# Substitutions in a minibinder against an AMMECR1 domain-containing protein

The target is an AMMECR1 domain-containing protein from Trebouxiophyceae.

Target sequence, possibly a single domain of the protein: MPFTAWLCVWCSPLFVTWNKQSRRGQRLRGCIGTLEPRHLHTALRDYALTSALRDRRFEPVSHREVASLSCKVSMLCAFEQASSWMDWTVGIHGLIIDFFVARCQRSATFLPEVAGHERWTREETIDSLIAKAGYVGPVTPALRASLTVTRYQSSAASLTYDQYCAAAQPAAARVQPAGGMTVTVPA

Starting binder sequence: DPDLLSDDELDELMRYYRKNPDYEPYFSWYKDPDGGTRYVVTFRSKKGDYKQYRYKGKGIIYA

The predicted pose of the binder on its target:
Amino acid sequence: MPFTAWLCVWCSPLFVTWNKQSRRGQRLRGCIGTLEPRHLHTALRDYALTSALRDRRFEPVSHREVASLSCKVSMLCAFEQASSWMDWTVGIHGLIIDFFVARCQRSATFLPEVAGHERWTREETIDSLIAKAGYVGPVTPALRASLTVTRYQSSAASLTYDQYCAAAQPAAARVQPAGGMTVTVPA
Amino acid sequence: DPDLLSDDELDELMRYYRKNPDYEPYFSWYKDPDGGTRYVVTFRSKKGDYKQYRYKGKGIIYA
């Protein structure tokens, strides 16, 4: 069996998100990822570091900030071609759009949580994604209708610094088969 | 291509715009008619003003 065949089971498109706790609540501190499947073991380290240190929207994360951070890993799945720009559900689907402006194909993506976090309608979300793709003109109904829309879902896990520190303690208690969706790493 | 920002030029541009809270950066890409991929940063204000720059990208996607 080719070596790469079994590695594909451990491959996923992913994003790593750092959020920082402040007096105003949680704020985005960095989020870099890929839409191409990558080997999870190496990709998690690479994108965790890239999102913390090389997200050009922010200064590199400093040592002093680490205790106020939380890390979210989002693995992308369930990619489907949507039948229209409205054929998706806020809070469930992430989006990739593709469209043409002046014979150039433009693309952009939002992760599933973005529209719900912004409290956007589907139209507001699509218009914001068109703007994210670098389009600077008016957004018309014809433009929306021209989009190729891919919808996808994510499976995500997150860990605050305090949760990480608790999980790094000696494993005095064994993890029971867990109910719920808590993703903690036992020591 | 003399119109593409180098990594150092992009970093300096980001520092400049970080001091100006009226503008928000958006990273995107597009494909030329011949299939070449171009990476773009757009600085957009709430008033609708914008500046766009092409840069040397390597397929990193900003969420």

The structures and binding effects described here, however plausible, are computed predictions and not measurements.

## 1. I61Q

Applied to the starting binder, I61Q is predicted to be neutral for binding the target. I61 lies in the binder's C-terminal loop, where it rests against target F15, T34 and L35 and shares a backbone hydrogen bond with target G33. Glutamine preserves all of these and also touches G33, although binder W29 loses its backbone hydrogen bond to target S107. The methylene groups of glutamine may stand in adequately for isoleucine on this surface. The starting design remains the running best.

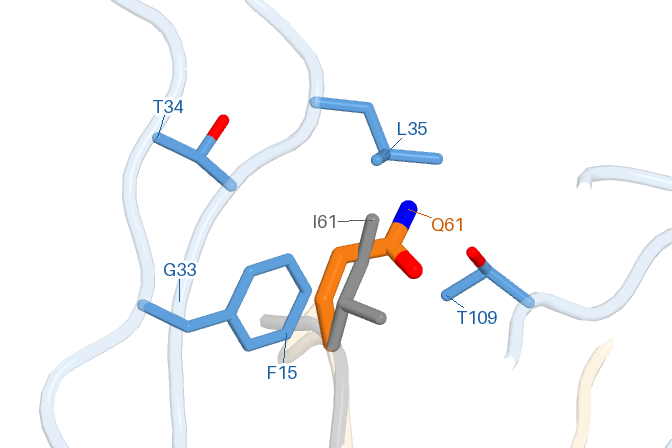
I61Q beside target F15, G33, T34 and L35, with the old side chain in gray, the new one in orange and the target residues in blue. Here and below, any dashes link polar atoms that lie close in one sampled model; the discussion ignores those that don't recur across predictions.

## 2. M14R

Given M14R, the variant is expected to fall far short of the running best in binding the target. M14, in the binder's first helix, lies against target R56. With arginine in its place, the binder cannot be positioned reliably on the target, so there are no new contacts to interpret. A likely cause is repulsion, since a neutral partner of R56 becomes a second positive charge. Methionine is retained.

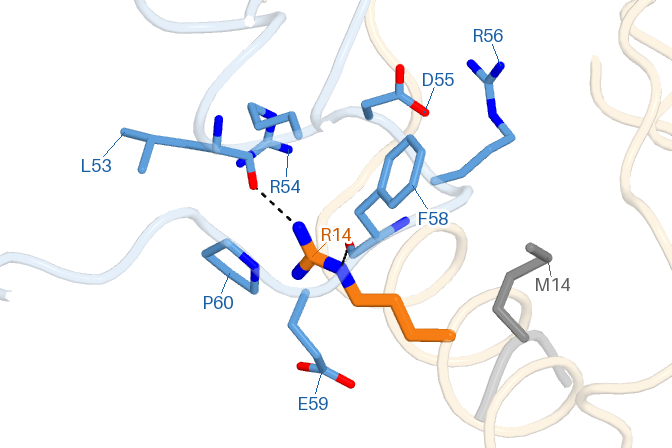
M14R and the surrounding target segment, including R54, D55, R56 and F58.

## 3. A63F

Comparing A63F with the running best, the predicted advantage in binding goes to the running best by a wide margin. The binder's terminal alanine sits against target F15, C31 and L111, and its backbone forms hydrogen bonds with target C31 and R57. The phenylalanine variant yields no dependable model of the complex. Although the site is largely hydrophobic, it probably cannot accommodate a broad, rigid ring. The substitution is set aside.

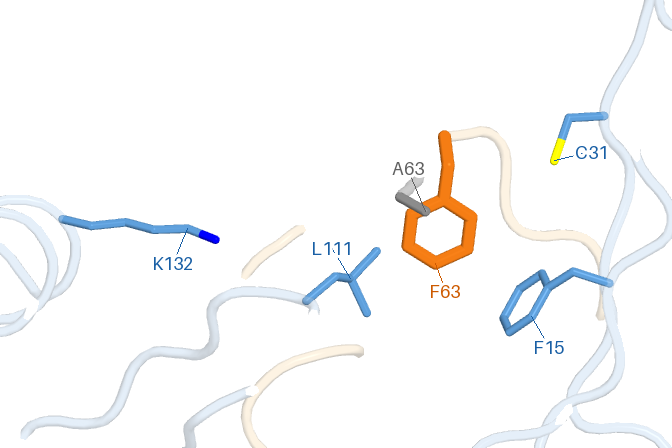
A63F among target F15, C31, L111 and K132.

## 4. Y26D

The takeaway for Y26D is that predicted binding improves. Position 26, in the binder's first strand, contacts target K132 whether it holds tyrosine or aspartate. No salt bridge appears in the model, but a carboxylate near the lysine plausibly supplies an electrostatic attraction that the neutral ring lacks. Y26D is carried forward in the new running best.

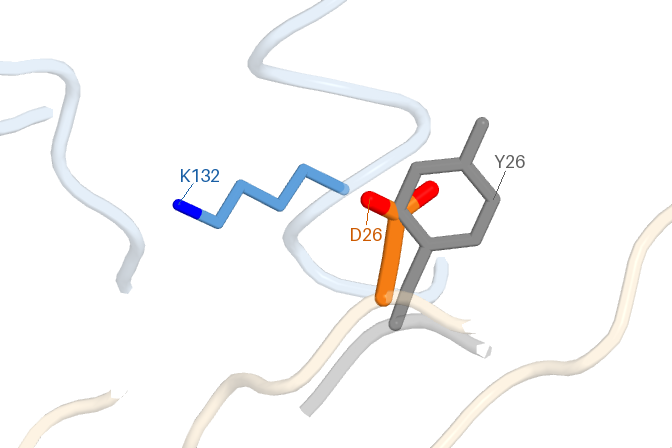
Y26D next to target K132.

## 5. A63Q

In the model, A63Q renders the binder no more or less adherent to the target. Glutamine keeps the terminal residue's contacts with target F15, C31 and L111, along with the backbone pairing to C31. It also reaches target F110 and forms a hydrogen bond to the backbone of L111, while the bond to target R57 disappears. These gains and losses may roughly cancel, and the flexible side chain seems to fit where phenylalanine does not. The running best keeps alanine.

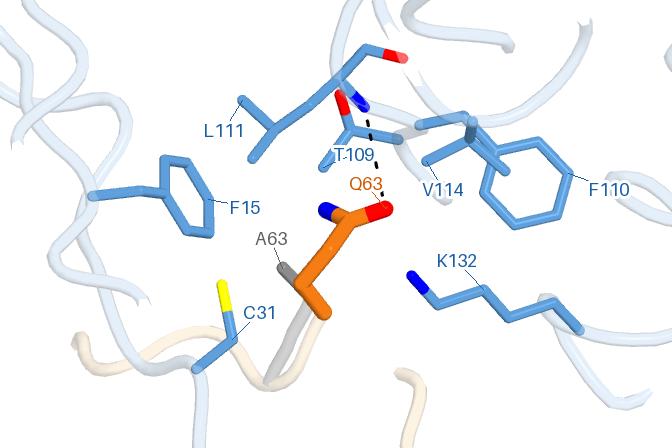
A63Q with target F15, C31, F110 and L111.

## 6. R44Q

Applied to the running best, R44Q is predicted to be detrimental to binding. From the binder's second strand, R44 extends to target A131, lying against it and donating a hydrogen bond to its backbone. Glutamine makes no consistent contact with the target, and binder P33 also parts from target R103. An amide can donate hydrogen bonds too, so the likelier shortcoming is insufficient reach. R44 stays.

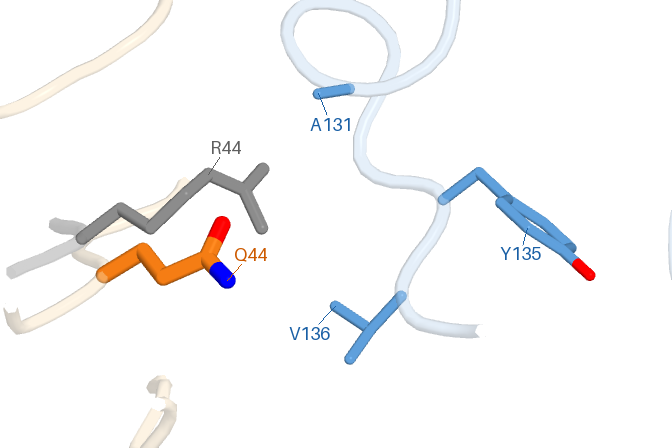
R44Q opposite target A131, Y135 and V136.

## 7. F27Y

Given F27Y, the variant is expected to bind less well than the running best. Either ring, projecting from the binder's first strand, lies against target R57, a common pairing of aromatic and guanidinium groups. The differences arise elsewhere: binder Y30, P33 and Y62 lose contact with target C104, R103 and R57, respectively, while the backbone of binder G59 gains a hydrogen bond to target T34. The added hydroxyl may shift how the binder settles, though the local contacts do not show why. Phenylalanine is kept.

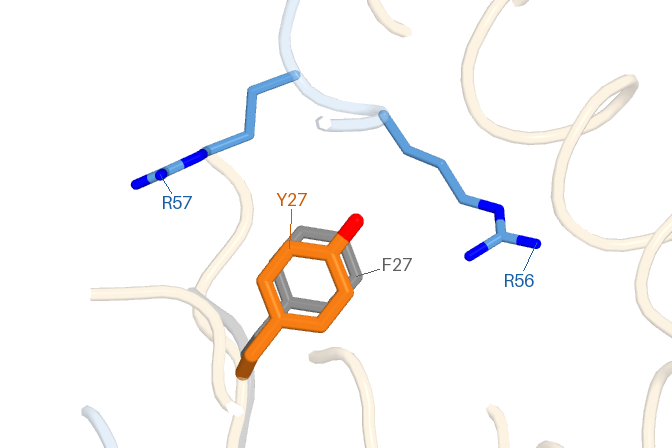
F27Y alongside target R56 and R57.

## 8. R18V

Between R18V and the running best, predicted binding is a tie. R18, in the binder's first helix, forms a salt bridge with target E59, touches F58 and E59, and donates hydrogen bonds to the target backbone at R56 and F58. Valine replaces this network with a contact to target R57, and binder P33 separates from target R103. The arginine's polar interactions may do little more than repay the cost of desolvating and ordering a long side chain. The running best is unchanged.

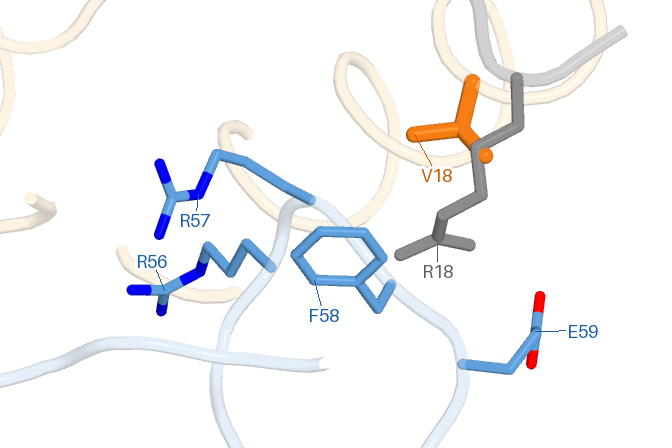
R18V facing target R56, R57, F58 and E59.

## 9. S28I

For S28I, the conclusion is that predicted binding deteriorates sharply. S28, in the binder's first strand, sits against target A133 and forms hydrogen bonds to the backbone of target K132 and A133. Isoleucine still touches A133 but has no hydroxyl with which to make those bonds. In addition, binder R44 loses its hold on target A131, and binder Q52 its hydrogen bond to the backbone of target G134. The branched side chain probably pushes this part of the sheet away from the target. Serine is retained.

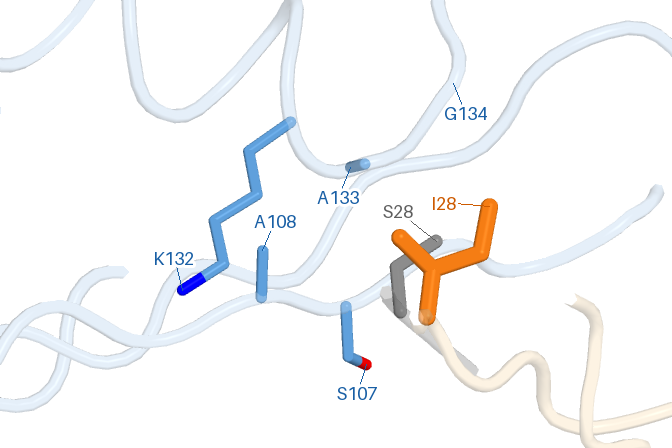
S28I near target S107, A108, K132, A133 and G134.

## 10. I60E

As modelled, I60E makes the binder hold the target more tightly. This position in the C-terminal loop touches target I32 both before and after the substitution. Elsewhere, binder R18 gains a contact with target R57, and binder P33 loses its contact with target R103. These changes do not readily explain the improvement; glutamate may suit a partly exposed site, or complement the generally basic face of the target. I60E joins Y26D in the running best.

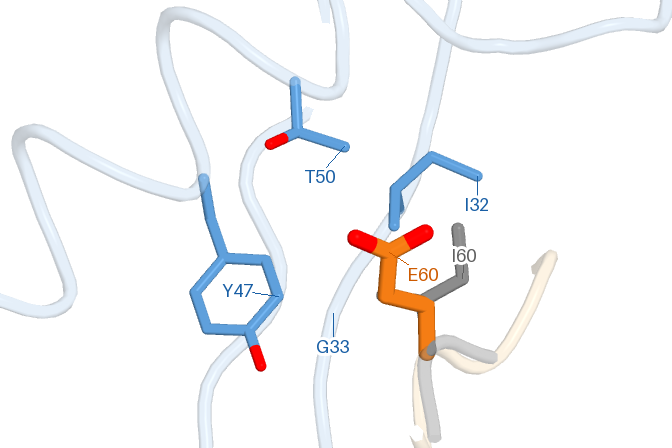
I60E with target I32, G33, Y47 and T50.

## 11. I61T

Introduced into this binder, I61T is predicted to weaken binding. Threonine maintains the loop's backbone hydrogen bond with target G33 and its contact with target F15, but no longer reaches target L35. Binder W29 also loses contact with target T109, and binder Y62 its hydrogen bond to target R56, while binder R18 shifts its packing from target R57 to E59 and binder P33 returns to target R103. Because glutamine reaches L35 and is tolerated in the starting design, the shortness of threonine is a likelier cause than polarity alone. I61 stays.

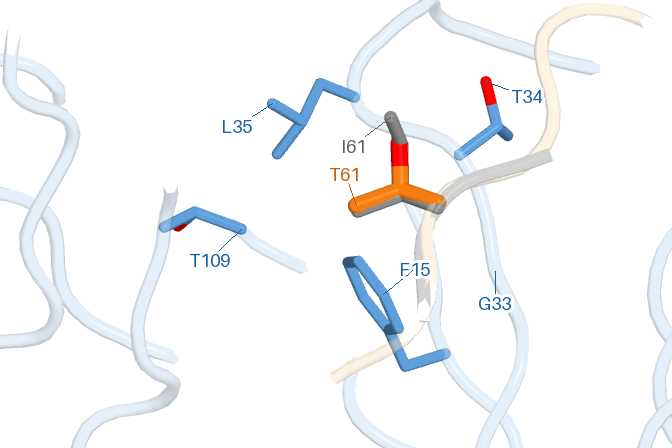
I61T beside target F15, G33, T34 and L35.

## 12. A63Q

Given A63Q, now on the Y26D+I60E background, the variant is expected to surpass the running best in binding the target. Like alanine, the terminal glutamine lies against target F15, C31 and L111 and bonds through its backbone to target C31 and R57. The only new contact is elsewhere, between binder P25 and target R57, so the source of the gain is unclear. The same substitution is neutral before I60E is present, which suggests that its value depends on the rest of the loop. The running best becomes Y26D+I60E+A63Q.

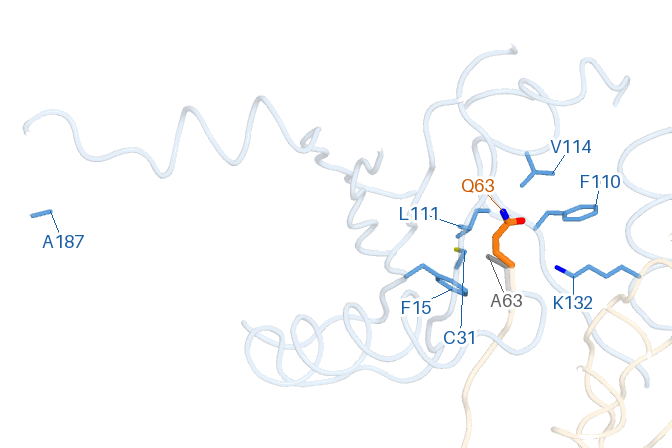
A63Q among target F15, C31, F110, L111 and K132.

## 13. D26N

Setting D26N against the running best, the advantage in predicted binding lies with the running best. Asparagine still touches target K132 from the first strand. However, binder P25 and R44 no longer rest against target R57 and A131, respectively, and the backbone of binder Q63 exchanges its hydrogen bond to target R57 for one to K132. Since asparagine has nearly the shape of aspartate without the charge, the result supports an electrostatic role for this position. D26 is kept.

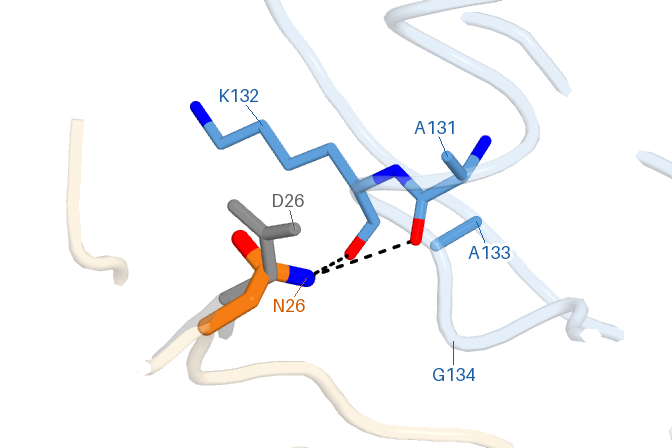
D26N next to target A131, K132, A133 and G134.

## 14. E60Y

The upshot of E60Y is that computed binding worsens. Tyrosine keeps the loop's contact with target I32 and extends to Y47 and T50 on a target helix. At the same time, binder I61 comes away from target L35, as position 61 does in I61T, and binder P25 leaves target R57. The broader footprint apparently fails to compensate for a disturbed loop, the missing negative charge, or both. Glutamate remains in place.

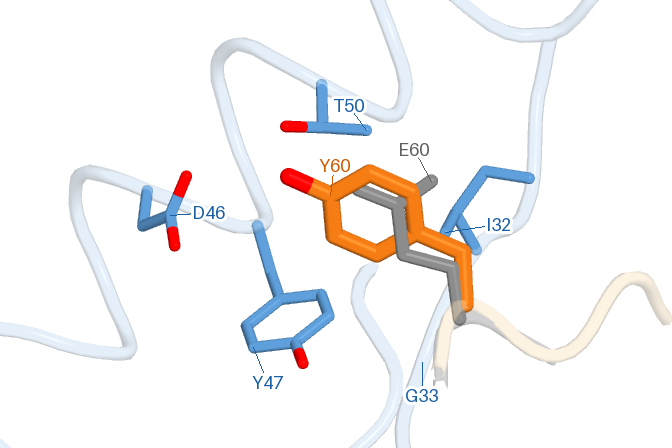
E60Y with target I32, D46, Y47 and T50.

## 15. R18L

In the prediction, R18L leaves the binder's grip on the target about as it was. Leucine preserves the helix's contact with target R57 but gives up the salt bridge to target E59, the contact with F58 and the hydrogen bond to the backbone of R56. Binder Y62 newly settles against target R56. Together with R18V, this suggests that an aliphatic side chain beside R57 serves about as well as the arginine's polar network. The substitution is not carried forward.

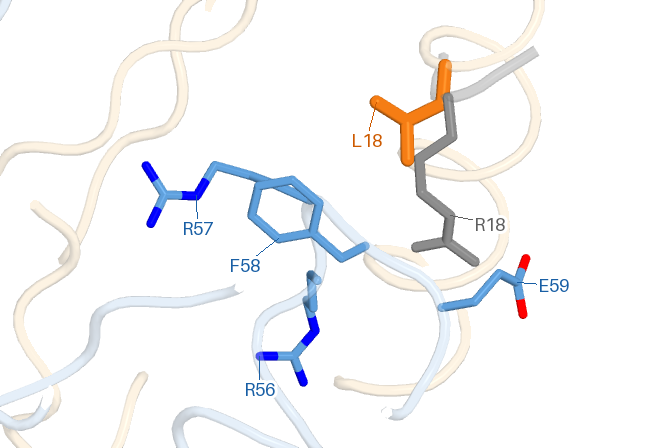
R18L facing target R56, R57, F58 and E59.

## 16. D11G

Applied to the running best, D11G is predicted to have little effect on binding. D11, in the binder's first helix, forms a salt bridge with target R56, which glycine only grazes. Binder D7 gains a salt bridge with target R54, and binder Y62 lies against target R56 while losing its hydrogen bonds to R56 and K132. The D11 salt bridge thus appears dispensable, perhaps because it is exposed to solvent or because D7 compensates. The running best keeps aspartate.

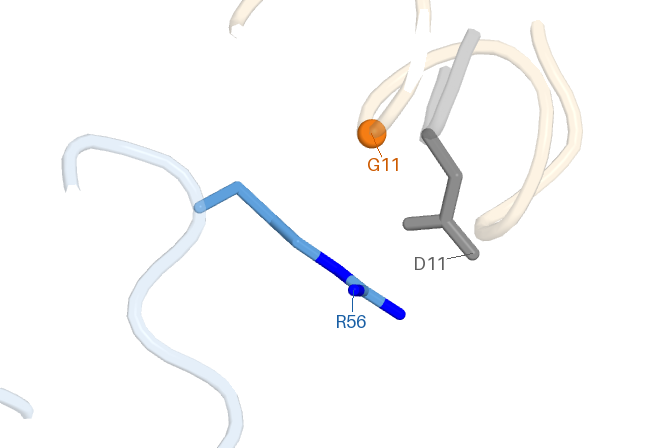
D11G opposite target R56.

## 17. Y30E

With Y30E, the variant is expected to bind the target better than the running best does. Y30, in the binder's first strand, makes only glancing contact with target Q105 and R106. Glutamate lies along R106 and forms a salt bridge with it, which is the probable source of the gain. The backbone of binder Q63 also acquires a hydrogen bond to target K132. Binder R54 now lies close to target R106, but any repulsion between them seems to be outweighed. Y30E is carried forward.

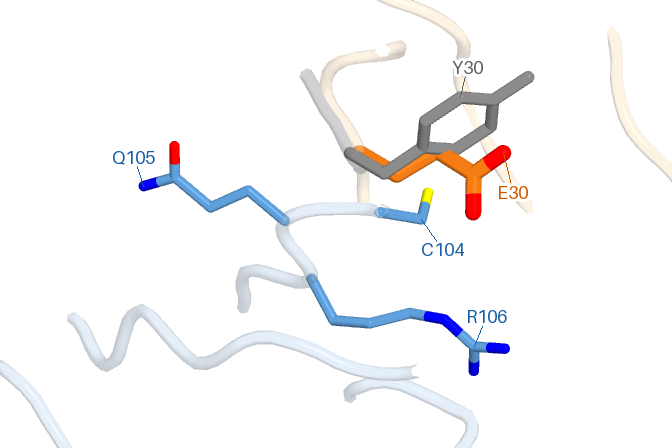
Y30E alongside target C104, Q105 and R106.

## 18. R44Y

R44Y versus the running best is a draw in predicted binding. From the second strand, tyrosine reproduces the arginine's hydrogen bonds to the backbone of target A131 and Y135, as well as its contact with A131. It additionally touches target V136, and binder T42 meets target G134. Read with R44Q, this implies that the position needs a hydrogen-bond donor with sufficient reach, whether charged or not. R44 is retained.

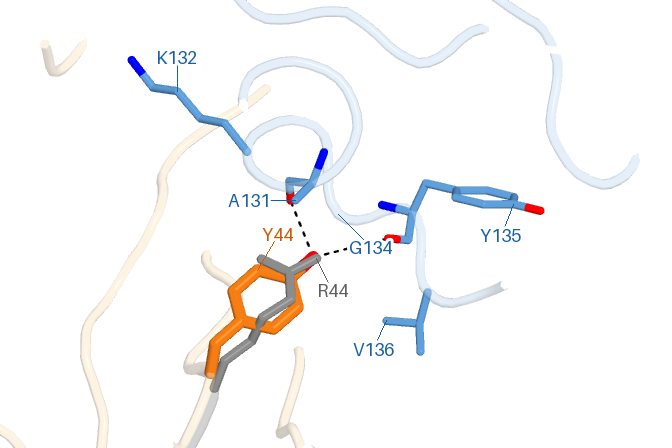
R44Y near target A131, G134, Y135 and V136.

## The resulting design and what the target favors

The best design overall is Y26D+Y30E+I60E+A63Q. It is predicted to bind far better than the starting design, and its interface is modelled with confidence.

Final binder sequence: DPDLLSDDELDELMRYYRKNPDYEPDFSWEKDPDGGTRYVVTFRSKKGDYKQYRYKGKGEIYQ

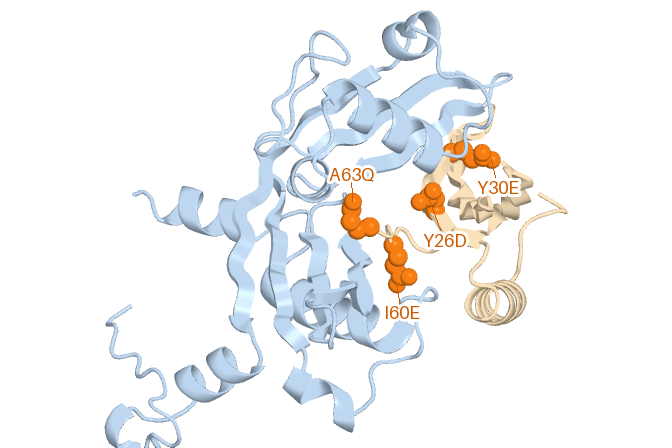
The whole final complex, with the target in pale blue, the binder in pale orange and the side chains that differ from the start as orange spheres.

In the modelled complex, backbone pairing provides the framework. Binder W29 and K31 pair with target S107 and Q105, while binder I61 and Q63 pair with target G33 and C31. Binder W29 also covers a patch that includes target L35, I96 and A108, and binder Y62 lies against target I32, D55 and R57, although neither aromatic residue is tested by substitution.

Around this framework, the predictions favor acidic side chains on the binder: aspartate at 26 beside target K132, glutamate at 30 against target R106 and, for less evident reasons, glutamate at 60. They favor a small hydrogen-bonding residue at binder position 28 and a long donor, arginine or tyrosine, at 44, both directed at the target backbone between A131 and Y135. Binder position 61 does best with a side chain that reaches target L35, and position 63 with a flexible glutamine, at least once E60 is present. Binder M14 and F27 are the preferred partners, among those tried, for target R56 and R57, whereas the salt bridges from binder positions 11 and 18 can each be given up at little predicted cost.

The predictions weigh most heavily against a positive charge at binder position 14, a bulky branched residue at 28 and an aromatic ring at 63. They also disfavor shortening the side chains at 44 or 61, removing the negative charge at 26, and placing tyrosine at 27 or 60.